Client: The target is an XRE family transcriptional regulator from Streptomyces, and the site spans helices and loops.

Target sequence: MTNHTEFAAWVEKTAVKAGFDVDIPRSGAIGVLGAEIGTTYSTVVRVLAGERVPAYRFWPAWSEALKVPMESFRLEARKALLGEGRS

Starting nanobody: QVQLQESGGGLVQPGGSLRLSCAASGSFVRILDKGWYRQTPGNQRELVATITSSGRTKYADSLKGRFTISRENAENTVYLQMNSLKPEDTAIYYCKYDVFTRRGREVDYWGQGTQVTVSS

This is the structural model for those sequences.
């Protein structure tokens, strides 16, 4: 499973709601989000592209930056990793 | 490399409608936004409409709700529905995609353009 499209869309929408304009060209928001999380620019790009689910050790940092409960982030990340709801 | 191909242009009478399409092919990691621009001889290209990867849209004020940008969920395609066309809408219409490449760079790609002519 090389494309986590639903998870990526959720992360993007959630990031925009949290104030990170990661969908706006040249906004710098991807770099700012990465700094908030403590991860690389490249990692954020790949997560938003659906190529990667963040490593488990970073889930608290992602949930904090995205301003969602850890439980919500865990649910979405586990769905992507386990393929639940996929056809 | 990304290649864009516009289609749907042509000649139409005032008050008519056209739907432009732009299909993207090639290699990219993520599309940030897609858009339509137009250009008349002797002038700079001007924004018509954009739609971001999260679905946020922007339109030039001069269109007054006559044009609608949309995209296909299977993606790599963006549309411009143009209604209530006026002679002043006559222009070459270009699509533009803003993408991240596999090398991690943000790059703009432009289509070759499609002619729209609104004339009685």
């Amino acid at each position: 499973m090389t494309n986590h499209t639903e998870f990526a869309a959720w992360v993007e929408k959630t990031a925009v709601k949290a104030g990170f304009d990661v969908d706006i060209p040249r906004s710098g928001a991807i770099g700012v989000l990465g700094a908030e999380i403590g991860t690389t620019y490249s990692t954020v790009v790949r997560v938003l592209a659906g190529e990667r689910v963040p490593a488990y050790r970073f889930w608290p940092a992602w949930s904090e930056a995205l301003k969602v409960p850890m439980e919500s982030f865990r649910l979405e990340a586990r769905k992507a990793l386990l393929g639940e709801g996929r056809s | 490399q990304v290649q864009l191909q516009e289609s749907g242009g042509g000649l139409v009478q005032p008050g008519g409608s056209l739907r432009l399409s732009c299909a993207a092919s090639g290699s990219f990691v993520r599309i940030l936004d897609k858009g339509w621009y137009r250009q008349t001889p002797g002038n700079q290209r001007e924004l018509v409409a954009t739609i971001t990867s999260s679905g946020r849209t922007k339109y030039a004020d001069s269109l007054k709700g006559r044009f609608t940008i949309s995209r296909e969920n299977a993606e790599n395609t963006v549309y411009l529905q143009m209604n209530s066309l006026k002679p002043e809408d006559t222009a070459i219409y270009y699509c533009k995609y803003d993408v991240f490449t596999r090398r991690g760079r943000e790059v703009d790609y432009w289509g070759q353009g499609t002619q729209v002519t609104v004339s009685s």

How do they meet?

Consultant: Numbering each chain sequentially, binder R30 in CDR1 pairs with target E12, and CDR2 meets the acidic target residues E12, D21 and D23. In CDR3, F100 rests on target I30, Y41 and V45. All structures and binding effects here are a prediction model's presumably sensible estimates, not measurements.

Client: What does S54G do?

Consultant: It is predicted to impair binding. Binder S54 hydrogen-bonds to target D23 and, through its backbone, to E12. The mutant has no reliable pose, perhaps because glycine removes the hydroxyl and loosens CDR2.

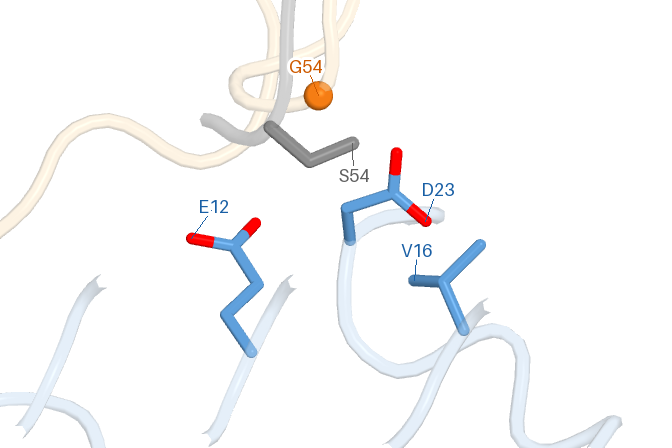
S54G near target E12, V16 and D23, with the old side chain gray, the new one orange and target residues blue. The close-ups each come from a single predicted structure, whose polar contacts are dashed; only those that persist from model to model count as bonds in the text.

Client: And V29I/V107Y?

Consultant: The pair is predicted to be neutral, so the baseline stays. Binder I29 settles against target A49 and E51, which valine only grazes, while position 107 loses its faint contact with target R26. Binder D98 gains a salt bridge to that arginine, and binder R102 no longer sits near target R46, without net benefit.

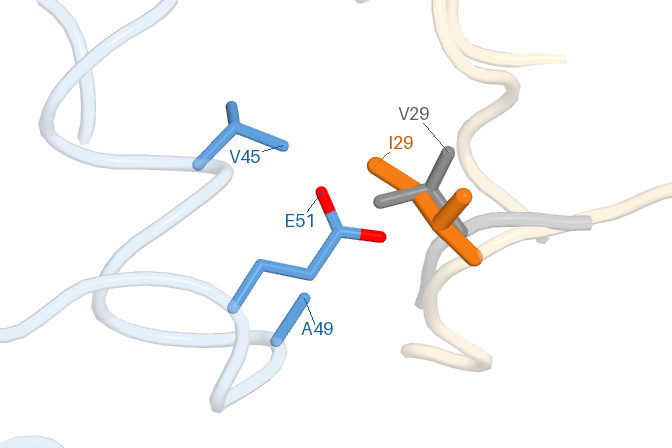
V29I beside target V45, A49 and E51.

Client: How does R30M/F100P fare?

Consultant: It ranks worse, with no dependable pose. Besides pairing with target E12, binder R30 bonds to the backbone of target V22 and lies against L48 and A49. Methionine lacks its charge, and proline removes the ring covering the target's hydrophobic patch. Either could be responsible.

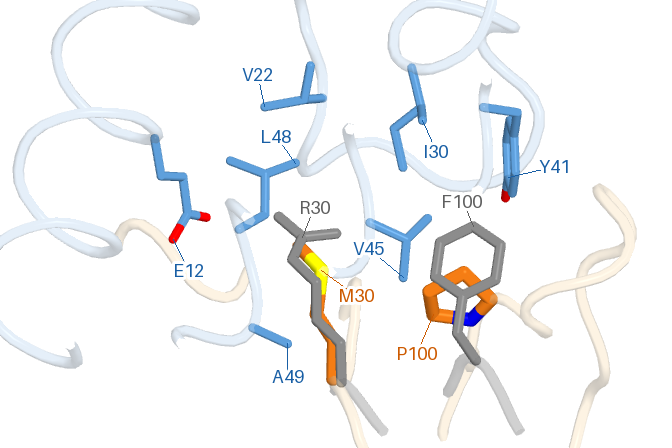
R30M/F100P among target E12, V22, I30, Y41, V45, L48 and A49.

Client: What about S54G/D98E?

Consultant: Predicted affinity decreases sharply. The serine that bonds to target D23 is gone, and binder D98, which touches target P25, grows longer. That seems to compound the harm of S54G, but the pose is too uncertain to show how.

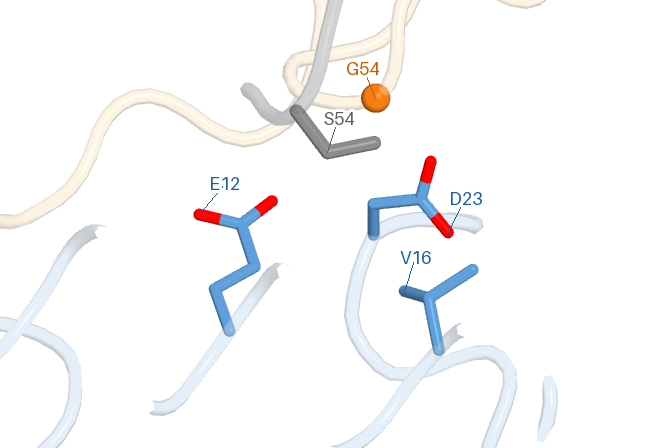
S54G with target E12, V16 and D23.

Client: And R30N?

Consultant: This mutation is predicted to be highly deleterious, and the nanobody cannot be placed confidently. Short, uncharged asparagine presumably cannot replace an arginine that both pairs with target E12 and reaches across L48 and A49.

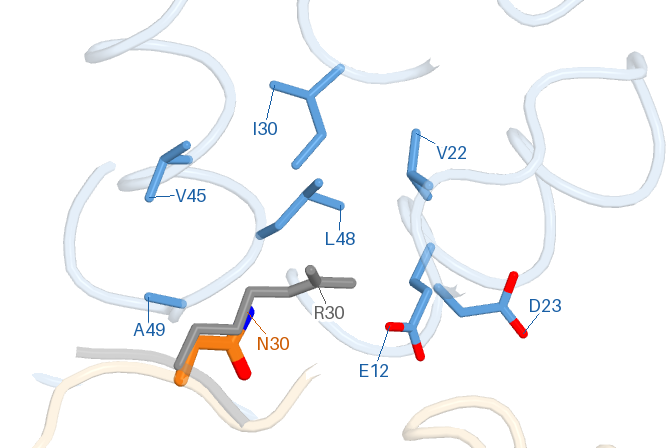
R30N overlaid on the baseline pose, near target E12, V22, L48 and A49.

Client: What happens with L32Y?

Consultant: It is predicted to be tolerated, without gain, and is not kept. Tyrosine retains this CDR1 position's contact with target P25 and adds target I30. However, binder F100 loses target I30 and binder R30 loses target A49, suggesting an even trade.

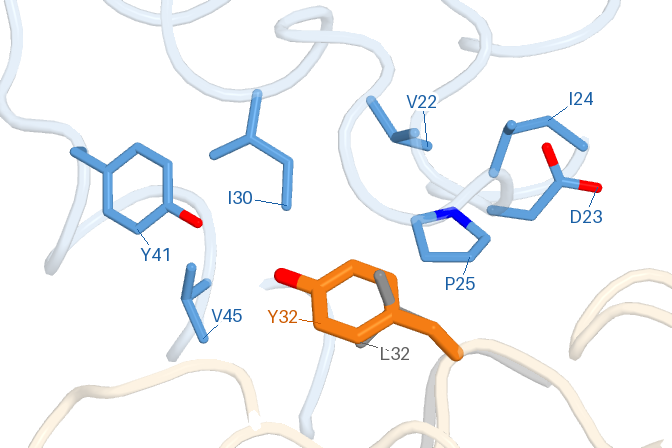
L32Y near target D23, P25, I30 and Y41.

Client: And V29I alone?

Consultant: Predicted affinity increases, making this the new baseline. Valine only brushes target V45, A49 and E51, whereas isoleucine rests against the last two, plausibly filling a small gap. V107Y may have masked this benefit earlier.

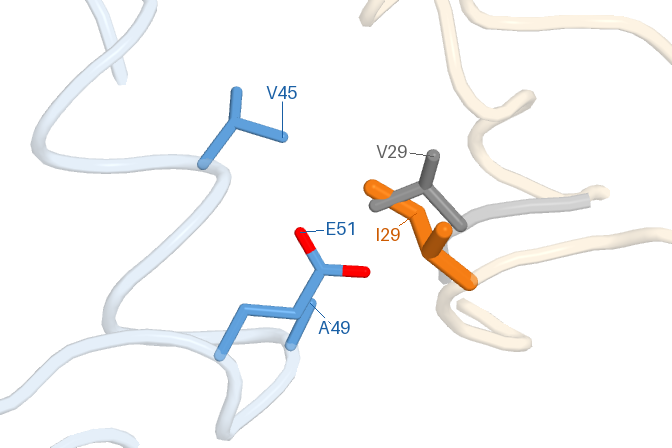
V29I facing target V45, A49 and E51.

Client: What does L32Y/S54G do on that baseline?

Consultant: It ranks far worse, leaving no trustworthy pose. The mutant replaces both the leucine on target P25 and the serine bonded to target E12 and D23. The single mutants make glycine the likelier culprit, though tyrosine may add to the damage.

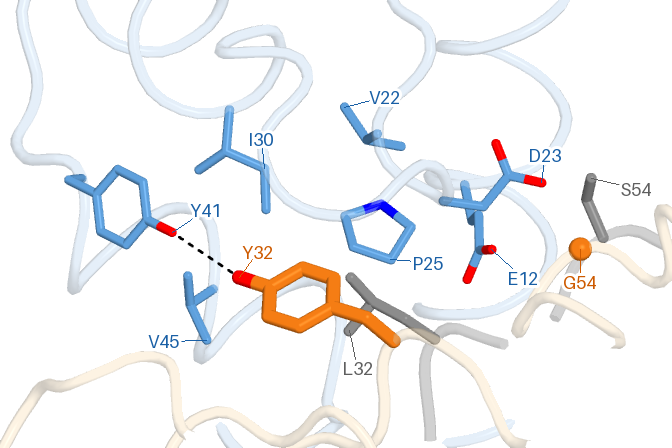
L32Y/S54G with target E12, D23, P25 and I30.

Client: How about S53H?

Consultant: It is predicted to be very damaging. Histidine keeps serine's hydrogen bond to target E12 and presses against that residue, while binder S54 loses its packing against target D23. Crowding in CDR2 is possible, but the contacts hardly explain so large a drop.

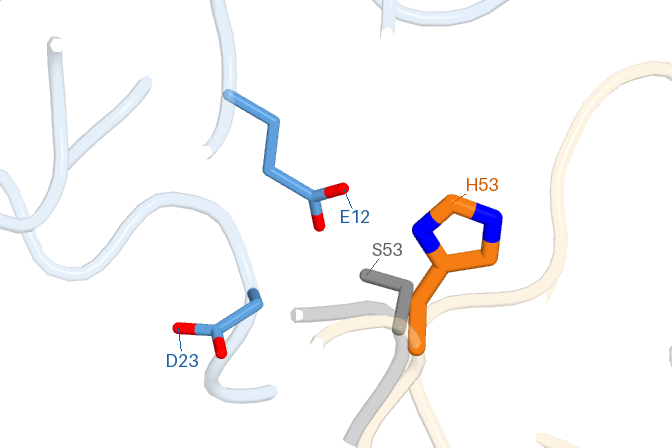
S53H beside target E12 and D23.

Client: And E106W?

Consultant: Predicted affinity decreases. In CDR3, E106 lies along target P25 and R26 and bonds to the latter's backbone. Tryptophan exchanges all this for a hydrogen bond to target Y41, apparently a poor substitute for holding the loop.

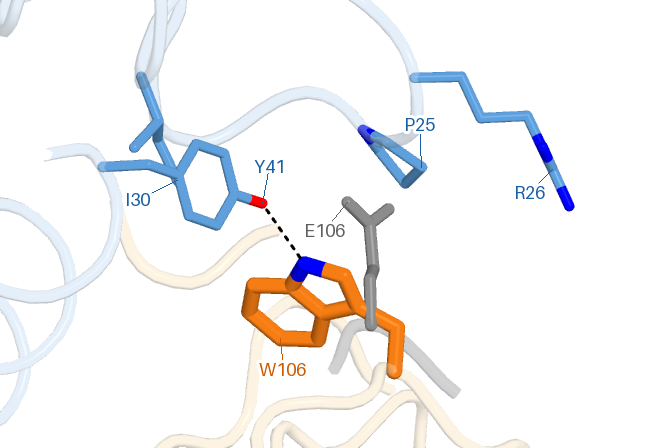
E106W among target P25, R26, I30 and Y41.

Client: What comes of S54Y/R56H?

Consultant: This mutant is predicted to impair binding severely, and its pose is unresolved. Binder R56 forms salt bridges with target D21 and D23 and touches I24. Mostly uncharged histidine would struggle to keep those bridges, and tyrosine may not fit between target E12 and D23 as serine does. Their effects cannot be separated.

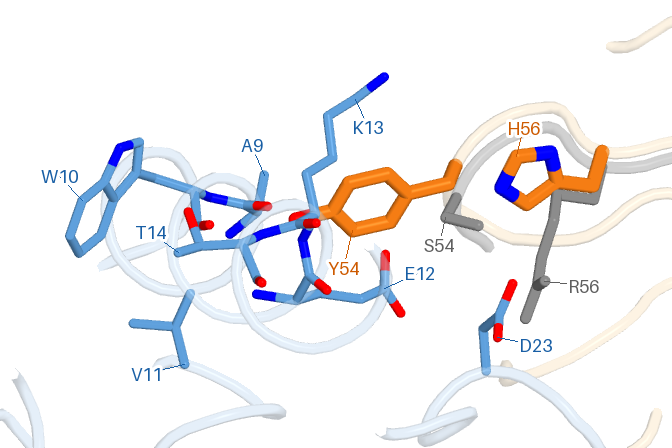
S54Y/R56H overlaid on the baseline pose, near target E12, K13 and D23.

Client: And K34R/G104M?

Consultant: The pair is predicted to be beneficial, and both mutations join the baseline. Binder G104 in CDR3 only skims target Y41, whereas methionine lies against target V45 and R46. Binder position 34 has no lasting contact before or after. Added hydrophobic packing is the likelier explanation, though neither mutation is isolated.

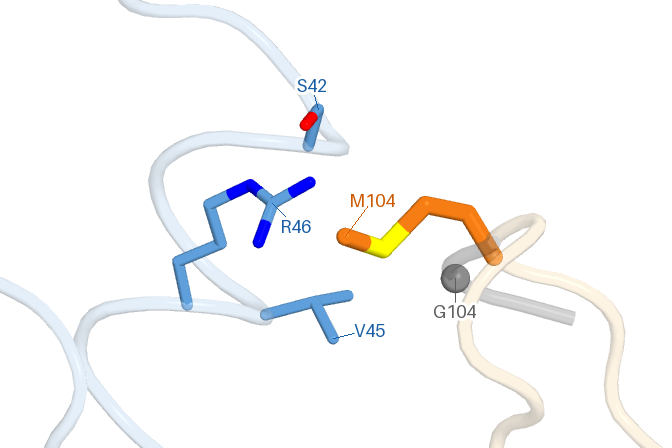
G104M near target S42, V45 and R46.

Client: What does D33K/M104V do?

Consultant: It ranks better and becomes the baseline. Binder position 33 touches target P25 either way. Valine keeps target V45 and exchanges R46 for Y41, while binder R102 gains a backbone hydrogen bond to target R46. Compact valine may seat CDR3 better, or lysine may suit the acidic loop nearby, so the credit goes to the pair.

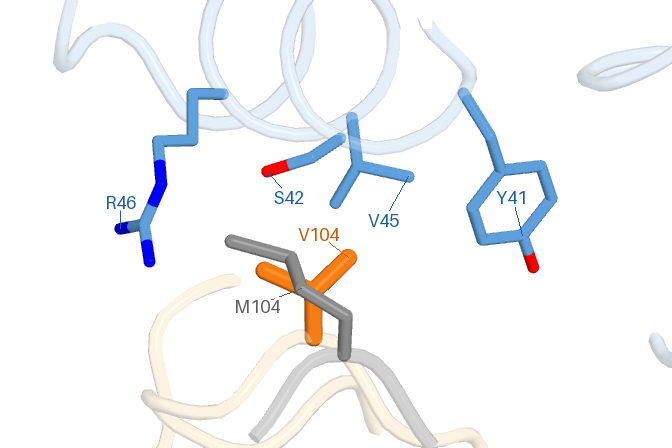
M104V with target Y41, S42, V45 and R46.

Client: And V104K?

Consultant: Predicted affinity decreases steeply. Lysine still touches target V45 but leaves Y41 and brings its positive charge against target R46. Binder R102 also loses its backbone bond there. Charge repulsion is a plausible cause, since uncharged methionine is accommodated against the same residues.

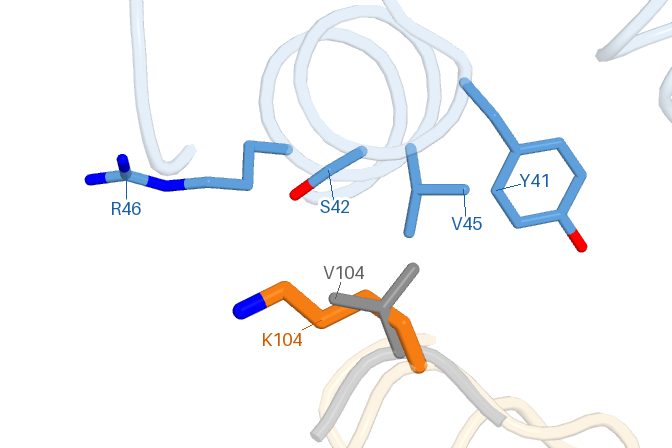
V104K beside target Y41, S42, V45 and R46.

Client: How does L32I compare?

Consultant: It is predicted to be neutral, leaving the baseline unchanged. Both isomers contact target D23 and P25, so the position of the branch seems to matter little.

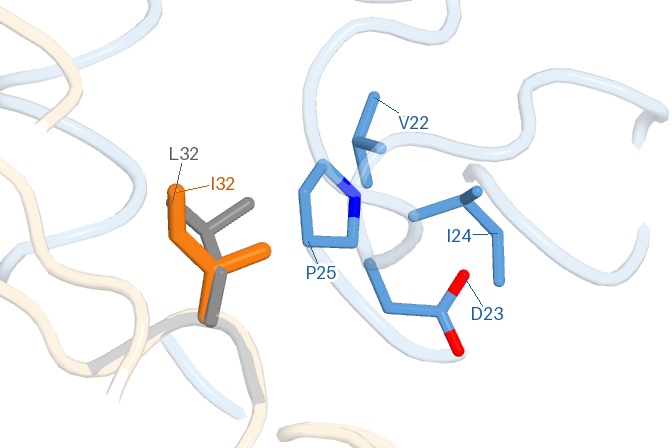
L32I along target V22, D23, I24 and P25.

Client: And R30S/L32F?

Consultant: This mutant ranks far worse. Serine keeps only target A49, giving up E12, V22 and L48, while phenylalanine keeps target P25 but loses D23. Binder I29, S54 and R56 lose packing against target A49, D23 and I24 respectively, although R56 picks up target V16. Given R30N and the tolerance at binder position 32, losing arginine is the likelier cause.

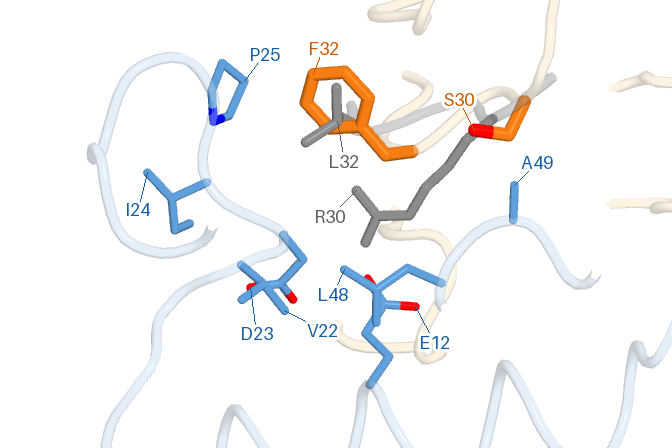
R30S/L32F among target E12, V22, D23, P25, L48 and A49.

Client: Which design is best overall?

Consultant: V29I/D33K/K34R/G104V, which ranks far better than the start and has a confidently predicted interface.

Its sequence: QVQLQESGGGLVQPGGSLRLSCAASGSFIRILKRGWYRQTPGNQRELVATITSSGRTKYADSLKGRFTISRENAENTVYLQMNSLKPEDTAIYYCKYDVFTRRVREVDYWGQGTQVTVSS

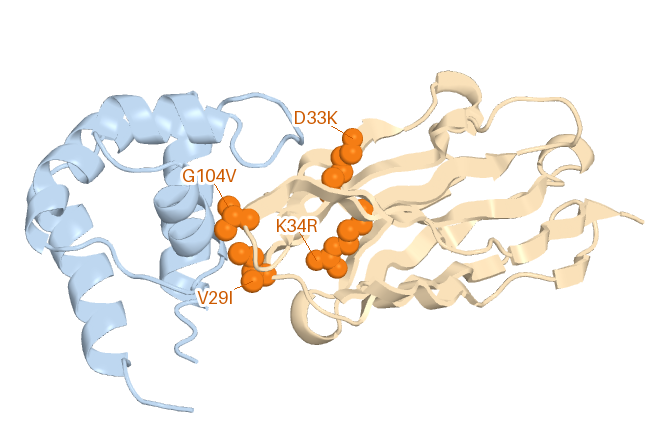
The final complex, with the target pale blue, the binder pale orange and side chains differing from the start as orange spheres.

Client: What does this target want from a binder?

Consultant: The predictions favor arginine at binder positions 30 and 56, facing target E12, D21 and D23, with the small hydroxyl residues T52, S53 and S54 supplying hydrogen bonds. Around target R26 they favor acidic binder D98 and E106, while binder R102 pairs with target E51.

Hydrophobic packing completes the modelled interface: binder I29 against target A49 and E51, and binder F100 and V104 over target Y41 and V45. Binder position 32 accepts leucine, isoleucine or tyrosine. Support for binder K33, R34, R56, D98 and F100 is less direct, since those positions change only in pairs.

The predictions argue against replacing binder R30, putting histidine at 53 or glycine at 54, swapping E106 for tryptophan, or placing a positive charge at 104 beside target R46.